# Side-chain changes in an antibody Fv against a PTS EIIB domain

The target was a PTS EIIB type-2 domain-containing protein from Actinomycetes: MKHVAVVCGAGVATSSVIRKRIEAHYDVRKIDVNVTQATVMDLLSPQFSADAIVTTVTIPTSIGIPQLSGMPLLLGTDSRVTFEALDQLLGFTSRREDPQA

The starting binder was an antibody Fv: VH: QVQLQQSGPRLVRPSQTLSLTCAISGDSISSRYRVDSWIRQSPSRGLEWLGRTTISSKWTNDYAVSVKSRITVNPDTSRNQFTLQLNSVTPEDTALYYCARKSVGDSDDPTEYWGQGTLVTVSS VL: QSALTQPASVSGSPGQSITISCTGTSSDVGGDALITWYQQHPDKAPKVLLYYDDIRASGVSSRFSGSKSGNTASLTISGLQAEDQADYHCSSILDSGTEVFGGGTKLTVL

In silico complex, binder last:
Amino acid sequence: MKHVAVVCGAGVATSSVIRKRIEAHYDVRKIDVNVTQATVMDLLSPQFSADAIVTTVTIPTSIGIPQLSGMPLLLGTDSRVTFEALDQLLGFTSRREDPQA
Amino acid sequence: QVQLQQSGPRLVRPSQTLSLTCAISGDSISSRYRVDSWIRQSPSRGLEWLGRTTISSKWTNDYAVSVKSRITVNPDTSRNQFTLQLNSVTPEDTALYYCARKSVGDSDDPTEYWGQGTLVTVSS
Amino acid sequence: QSALTQPASVSGSPGQSITISCTGTSSDVGGDALITWYQQHPDKAPKVLLYYDDIRASGVSSRFSGSKSGNTASLTISGLQAEDQADYHCSSILDSGTEVFGGGTKLTVL
């Protein structure tokens, strides 16, 4: 099961909105994805792992987990583009995991 | 503080193009994760979303199906404004037109600003 | 035509609570849709009350609250005041990236 971590700077409500939208997107498609809300401090733990991060704040690429912006999901813009990018990070749209980085 | 100031004609003849302008002060048209929209209001149809322009990695536009063959919304970065063009108008396009800006990201609180409205009459 | 159904009018007395409904389908109110509520006084532009179904905009009184169940979103105004007399609109952003509005509700405070 793939794991997506949602990270927001201040508002627990905004990370809840992003989480709910991601969960609904995959539930409709019958794809099991574990979506959790995380803080920036959680990302600093060596125990932390996820297959992708969806974030509203700047996170160092040195974390080593693929990232994309959650801002379009909050604005209700570019939702299809955002979910297509998330699918690519998780390997759902490619027959061989992902044709290009 | 962000303010939206509308301008444009109040009378347009049928078959002509309706052009409206929304000038932004207190923020840049090019600020990312802003949604700039046109909405109109009439007694018979209430509030009707017409379309938007948005910048994230690039400019993108979305338009209401009912007008998408006739509408263009354009950002104008040099004047810090965005425009509505609606072609081939009929009396059914008579309405109070609003521009609006949605913003998320400056403080994590969503914020929406509306222009003052422009009543446009389409009549011979 | 309006995609979202609201009652044309509601009324209440000062100090009471009222609820305004906004009903649609699983594709525009249910699911992962984003419901926004607006207040509009006469001759003024709409003002956002609530985003994301139930999150109050900055400066909006806690007397305003939102909820969503199934294909119906609801705006509740508690402790009605005369200044609450206005039109109220709901809107939703669809998966296509387009937006739709409800028909609007006129609230009268008696």

Binder residues carry H: (heavy) or L: (light) and are numbered sequentially along each chain; target residues have no prefix. All structures were computer models, and every binding outcome was predicted from them rather than measured.

The site centred on a hydrophobic helical stretch (M71, L74, L75) and the following loop (G76, T77, D78), with V17 and R21 alongside. Initially, H:Y33, H:V35 and H:V104 covered L75, L:Y52 lay against V17 and L74, and L:D32 formed a salt bridge with R21. Each variant was built on and compared with the template, the best design so far.

## Variant 1

H:K102F/L:S96T/L:T98V greatly outperformed the starting design in silico and became the template. In CDR-H3, H:K102 had made no lasting contact, whereas phenylalanine settled against L75, which H:V104 released. In CDR-L3, L:T96 only grazed R80, as serine had, and L:V98 stayed off the target. Covering a leucine with a hydrophobic ring was the likeliest benefit, although that change was not tested alone.

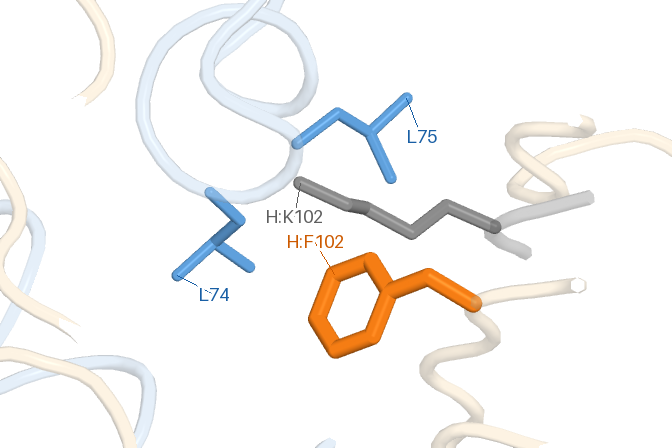
H:K102F beside target L74 and L75, with the old side chain gray, the new one orange and target residues blue. Each close-up shows one of several predicted models, with close polar atoms joined by dashes; a bond that most other predictions lack is treated as absent in the text.

## Variant 2

With L:L34I/L:D95S, the modelled interaction got stronger, and both changes were kept. In CDR-L1, L:I34 rested on R21 as leucine had. In CDR-L3, L:D95 had merely brushed S79 and R80, while serine made backbone hydrogen bonds with S79. L:T96 also reached R80, and L:D54 gained a salt bridge with K20. The smaller serine may have let its loop sit closer.

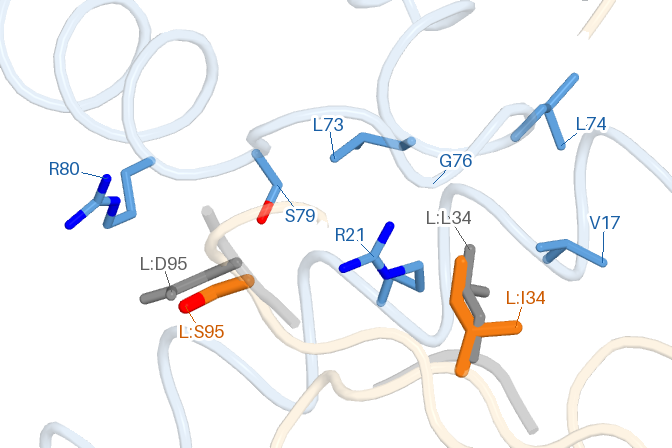
L:D95S and L:L34I with target residues including R21, S79 and R80.

## Variant 3

H:R52E/L:G31A/L:I34Y was predicted to be very harmful and was dropped. In the template, H:R52 of CDR-H2 skimmed G76, L:G31 lay near A24 and V28, and L:I34 contacted R21. The variant could not be placed reliably on the target, so charge reversal and crowding by tyrosine remained only possible explanations.

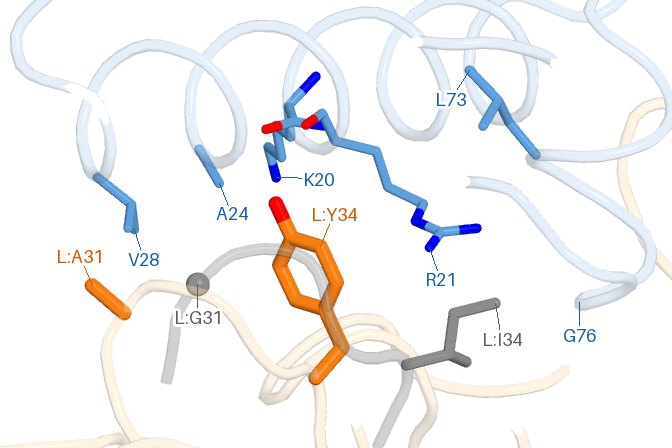
L:I34Y and L:G31A superimposed on the template's pose near target R21, A24 and V28.

## Variant 4

L:I34L/L:T96S was predicted to be harmless but offered no advantage, so the template stayed. Leucine met R21 just as isoleucine did, suggesting that either isomer suited this spot. L:S96 made lighter contact with R80 than threonine had, while L:S95 traded a hydrogen bond to S79 for one to the R80 backbone.

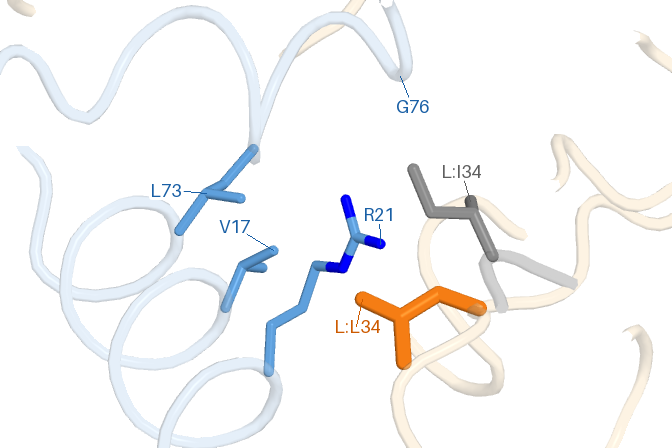
L:I34L among target V17, R21, L73 and G76.

## Variant 5

H:V35I/H:F102V underperformed in silico and was set aside. In CDR-H1, H:I35 preserved valine's contact with L75, but the short H:V102 no longer reached the target. The binder shifted, gaining hydrogen bonds to the T56 and G76 backbones while H:T54 left T77. These gains apparently could not make up for the missing ring.

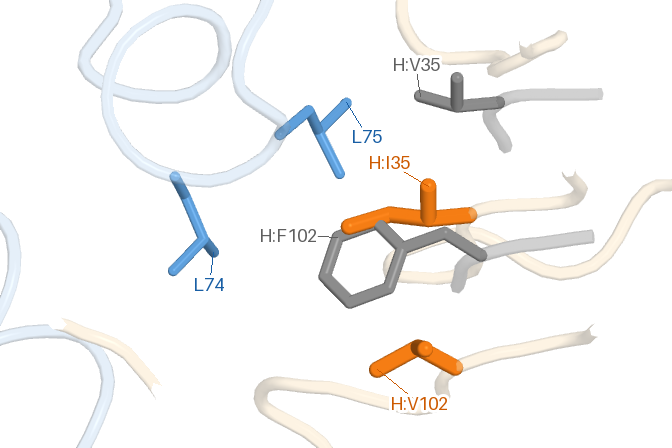
H:V35I and H:F102V next to target L74 and L75.

## Variant 6

H:Y33G/L:G31P/L:I93T was predicted to be helpful and became the template. In CDR-L1, proline nestled against A24 and V28, which glycine had hardly reached. L:T93 kept isoleucine's contact with G76, while H:G33 in CDR-H1 surrendered most of tyrosine's contact with M71 and L75. Hydrogen bonds appeared from H:R52 to the G76 backbone and from L:D32 to H25. Proline's rigid, nonpolar ring plausibly suited the hydrophobic helix face, but its contribution was not isolated.

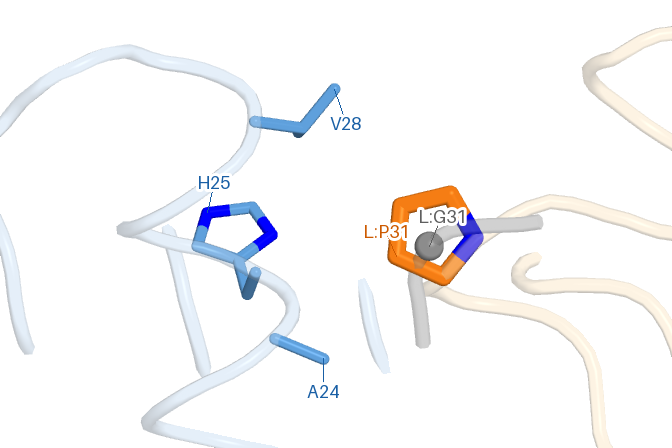
L:G31P facing target A24, H25 and V28.

## Variant 7

H:V35W/L:D32Q/L:Y52L underperformed severely in silico and was discarded. All three positions had engaged the target: H:V35 at L75, L:D32 at R21 and H25, and L:Y52, in CDR-L2, at V17 and L74. No trustworthy complex emerged, so the contacts could not show which change mattered.

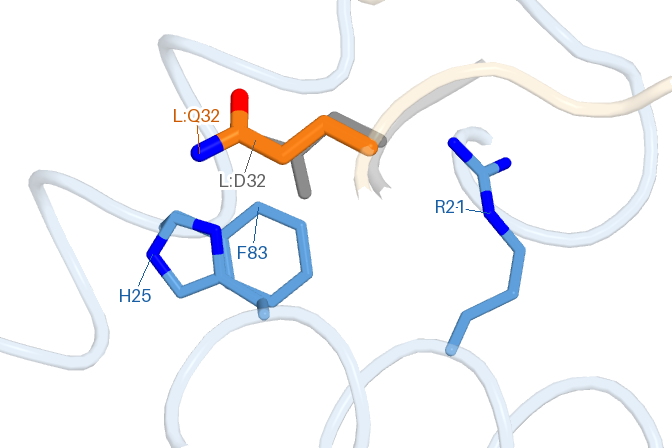
L:D32Q overlaid on the template's pose beside target R21, H25 and F83.

## Variant 8

The modelled interaction got weaker with H:G33A/H:F102L/H:D108N, leaving the template unchanged. H:A33 gained contact with M71, and H:L102 still met L75. In CDR-H3, H:D108 had hydrogen-bonded to the A13 and T14 backbone; asparagine bonded to the G9 backbone and T56 instead. Backbone NH groups near a helix start often favor a carboxylate, so losing the charge may have mattered, as may losing the H:F102 ring.

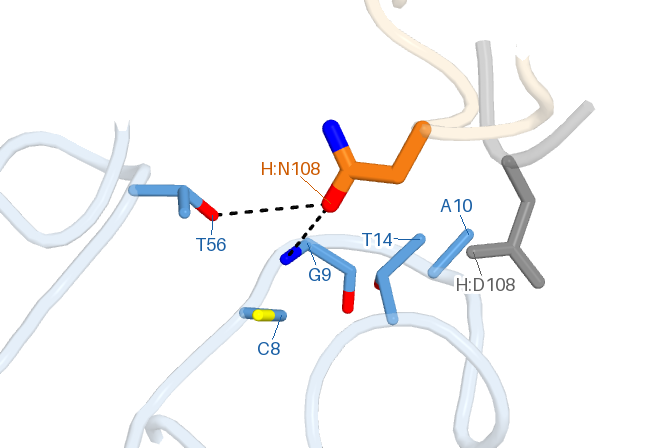
H:D108N near target G9, T14 and T56, with the template laid onto the variant's pose.

## Variant 9

H:R52L/L:S95Y made the modelled interaction much weaker and was rejected. H:L52 still touched T77 but could not supply arginine's hydrogen bond to G76. L:Y95 leaned on R80 without serine's backbone bond to S79, and L:D32 lost its bond to H25. Nonpolar contact seemed a poor substitute for this polar fit.

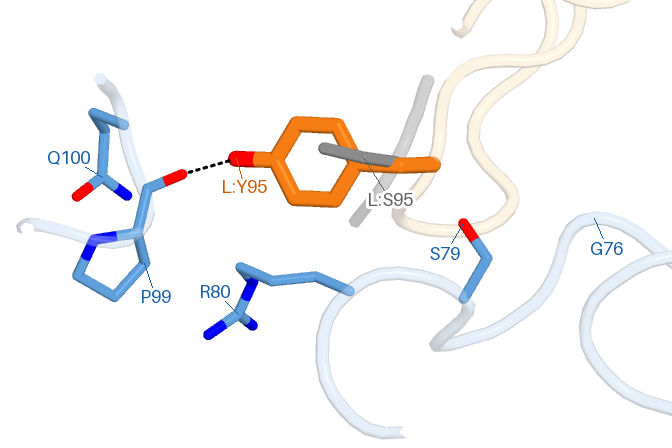
L:S95Y with target residues including G76, S79 and R80.

## Variant 10

L:I34F/L:Y52N was predicted to be highly harmful, and the template stood. L:Y52 had both covered L74 and hydrogen-bonded to its backbone. Asparagine kept V17 and reached K20 and R21, but lost L74. L:F34 added G76 to its R21 contact, while H:R52 lost its bond to G76. Either uncovering L74 or adding bulk could have outweighed the gains, which included a salt bridge from L:D53 to K20.

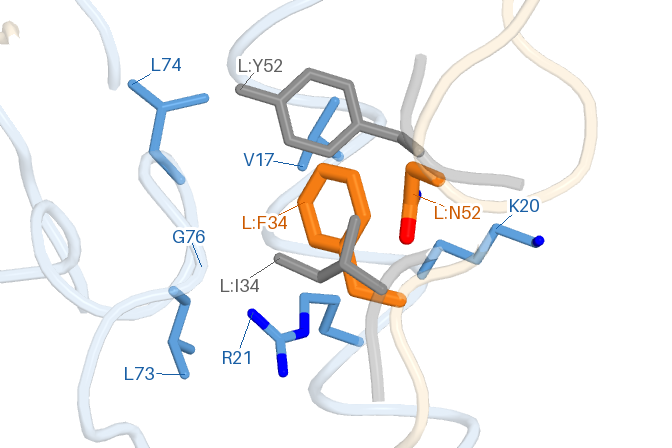
L:Y52N and L:I34F around target V17, K20, R21, L74 and G76.

## Variant 11

H:T54H/H:V104W/L:G97S underperformed the template in silico and was not kept. H:H54 and L:S97 pressed on T77, which their predecessors had only grazed, and the serine bonded to the D78 backbone. H:W104 retained valine's L74 contact and added a hydrogen bond to T14. These richer contacts did not explain the decline.

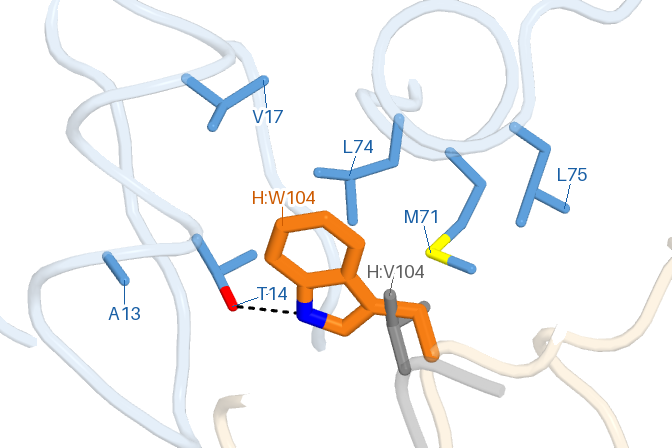
H:V104W amid target residues including T14, V17 and L74.

## Variant 12

H:R52N/H:F102M weakened the modelled interaction, so neither change was retained. H:N52 lost arginine's hold on G76 and T77, and H:M102 only skimmed L74 and L75. H:V104 returned to L75, but this apparently did not offset the loss of arginine's reach, the aromatic ring, or both.

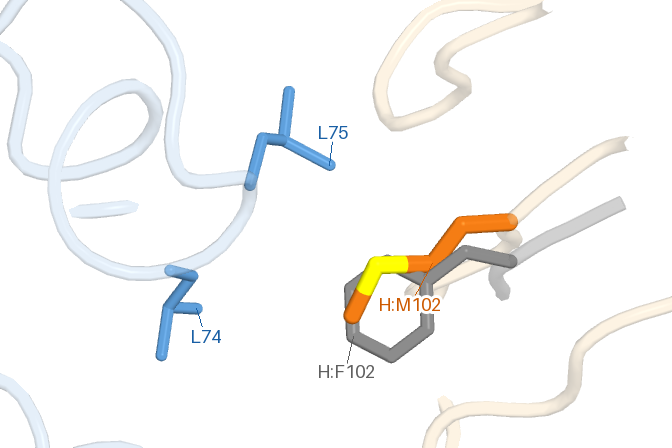
H:F102M alongside target L74 and L75.

## Variant 13

For H:D108F/L:I34R/L:S95W, the modelled interaction got far weaker, and the template remained. H:F108 touched A10 and T14 but lacked aspartate's hydrogen bonds. L:R34 bonded to the backbone from L73 to L75, yet placed a positive charge beside R21. L:W95 kept the S79 backbone bond and spread onto H25, R80, F83 and P99. Charge repulsion and the missing carboxylate were both plausible costs.

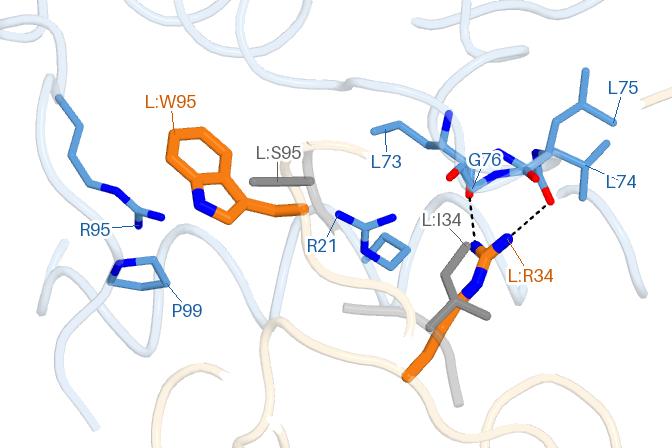
L:S95W and L:I34R with target residues including R21, L73, L74, L75 and P99.

## Variant 14

H:F102Y/L:L94N/L:S95T performed about like the template in silico and was not adopted. Tyrosine covered L75 as phenylalanine had, consistent with a preference for aromatic rings. L:N94, like leucine, hardly met G76. L:T95 preserved the S79 backbone bond and added one with R80, perhaps balancing the loss of the H:R52 bond to G76 and the L:T96 contact with R80.

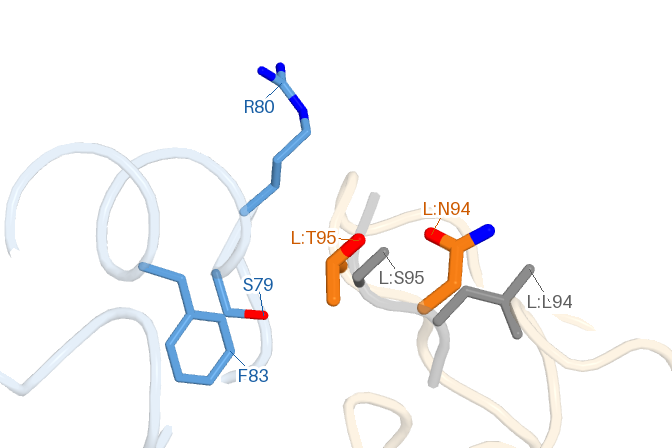
L:S95T and L:L94N near target S79, R80 and F83.

## Variant 15

H:F102V/H:D106V/H:S107L greatly underperformed in silico and was dropped. H:V102 scarcely reached L75. Further along CDR-H3, where both original residues had brushed A10, H:V106 made only glancing contacts and H:L107 rested on A10. Meanwhile L:P31 lost its packing against A24 and V28, and L:D32 its bond to H25, suggesting that the disturbance spread across the interface.

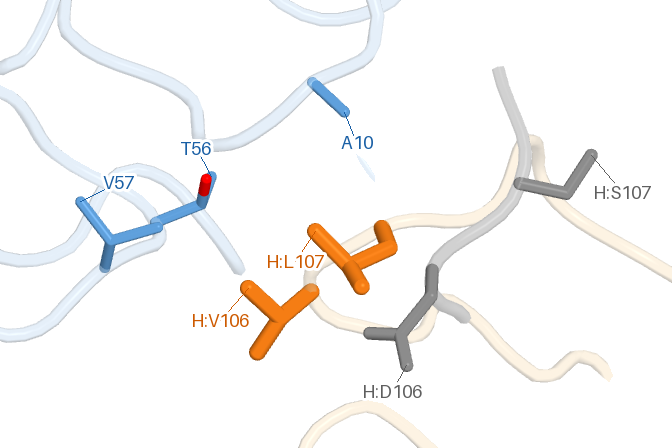
H:D106V and H:S107L by target A10, T56 and V57.

## What the predictions favored

Variant 6 was the best overall and far outperformed the start in silico. It combined H:Y33G/H:K102F with L:G31P/L:L34I/L:I93T/L:D95S/L:S96T/L:T98V.

Its sequence was: VH: QVQLQQSGPRLVRPSQTLSLTCAISGDSISSRGRVDSWIRQSPSRGLEWLGRTTISSKWTNDYAVSVKSRITVNPDTSRNQFTLQLNSVTPEDTALYYCARFSVGDSDDPTEYWGQGTLVTVSS VL: QSALTQPASVSGSPGQSITISCTGTSSDVGPDAIITWYQQHPDKAPKVLLYYDDIRASGVSSRFSGSKSGNTASLTISGLQAEDQADYHCSSTLSTGVEVFGGGTKLTVL

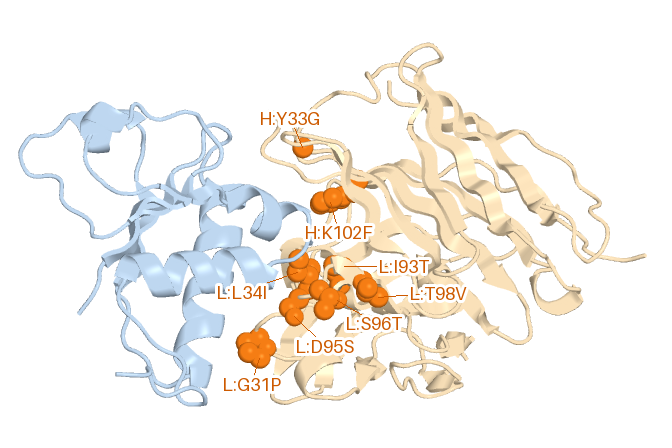
The final complex, with the target pale blue, the binder pale orange and side chains differing from the start as orange spheres.

Because changes always came in groups, the preferences at single positions were inferences. At the hydrophobic centre, the predictions favored an aromatic H:F102 or H:Y102 on L75, supported by H:V35, with H:V104 and L:Y52 on L74. Around it, they favored polar partners for the target backbone: the H:D108 carboxylate at A13 and T14, the long H:R52 at G76, and a small L:S95 or L:T95 at S79. Along the neighbouring helix, they favored L:P31 against A24 and V28, L:D32 at R21 and H25, and an aliphatic L:I34 or L:L34 on R21.

The predictions argued against nonaromatic residues at H:102, aromatic or positive residues at L:34, large rings at L:95, and replacing H:R52, H:D108 or L:Y52. Extra contacts from larger side chains were not in themselves a sign of stronger predicted binding.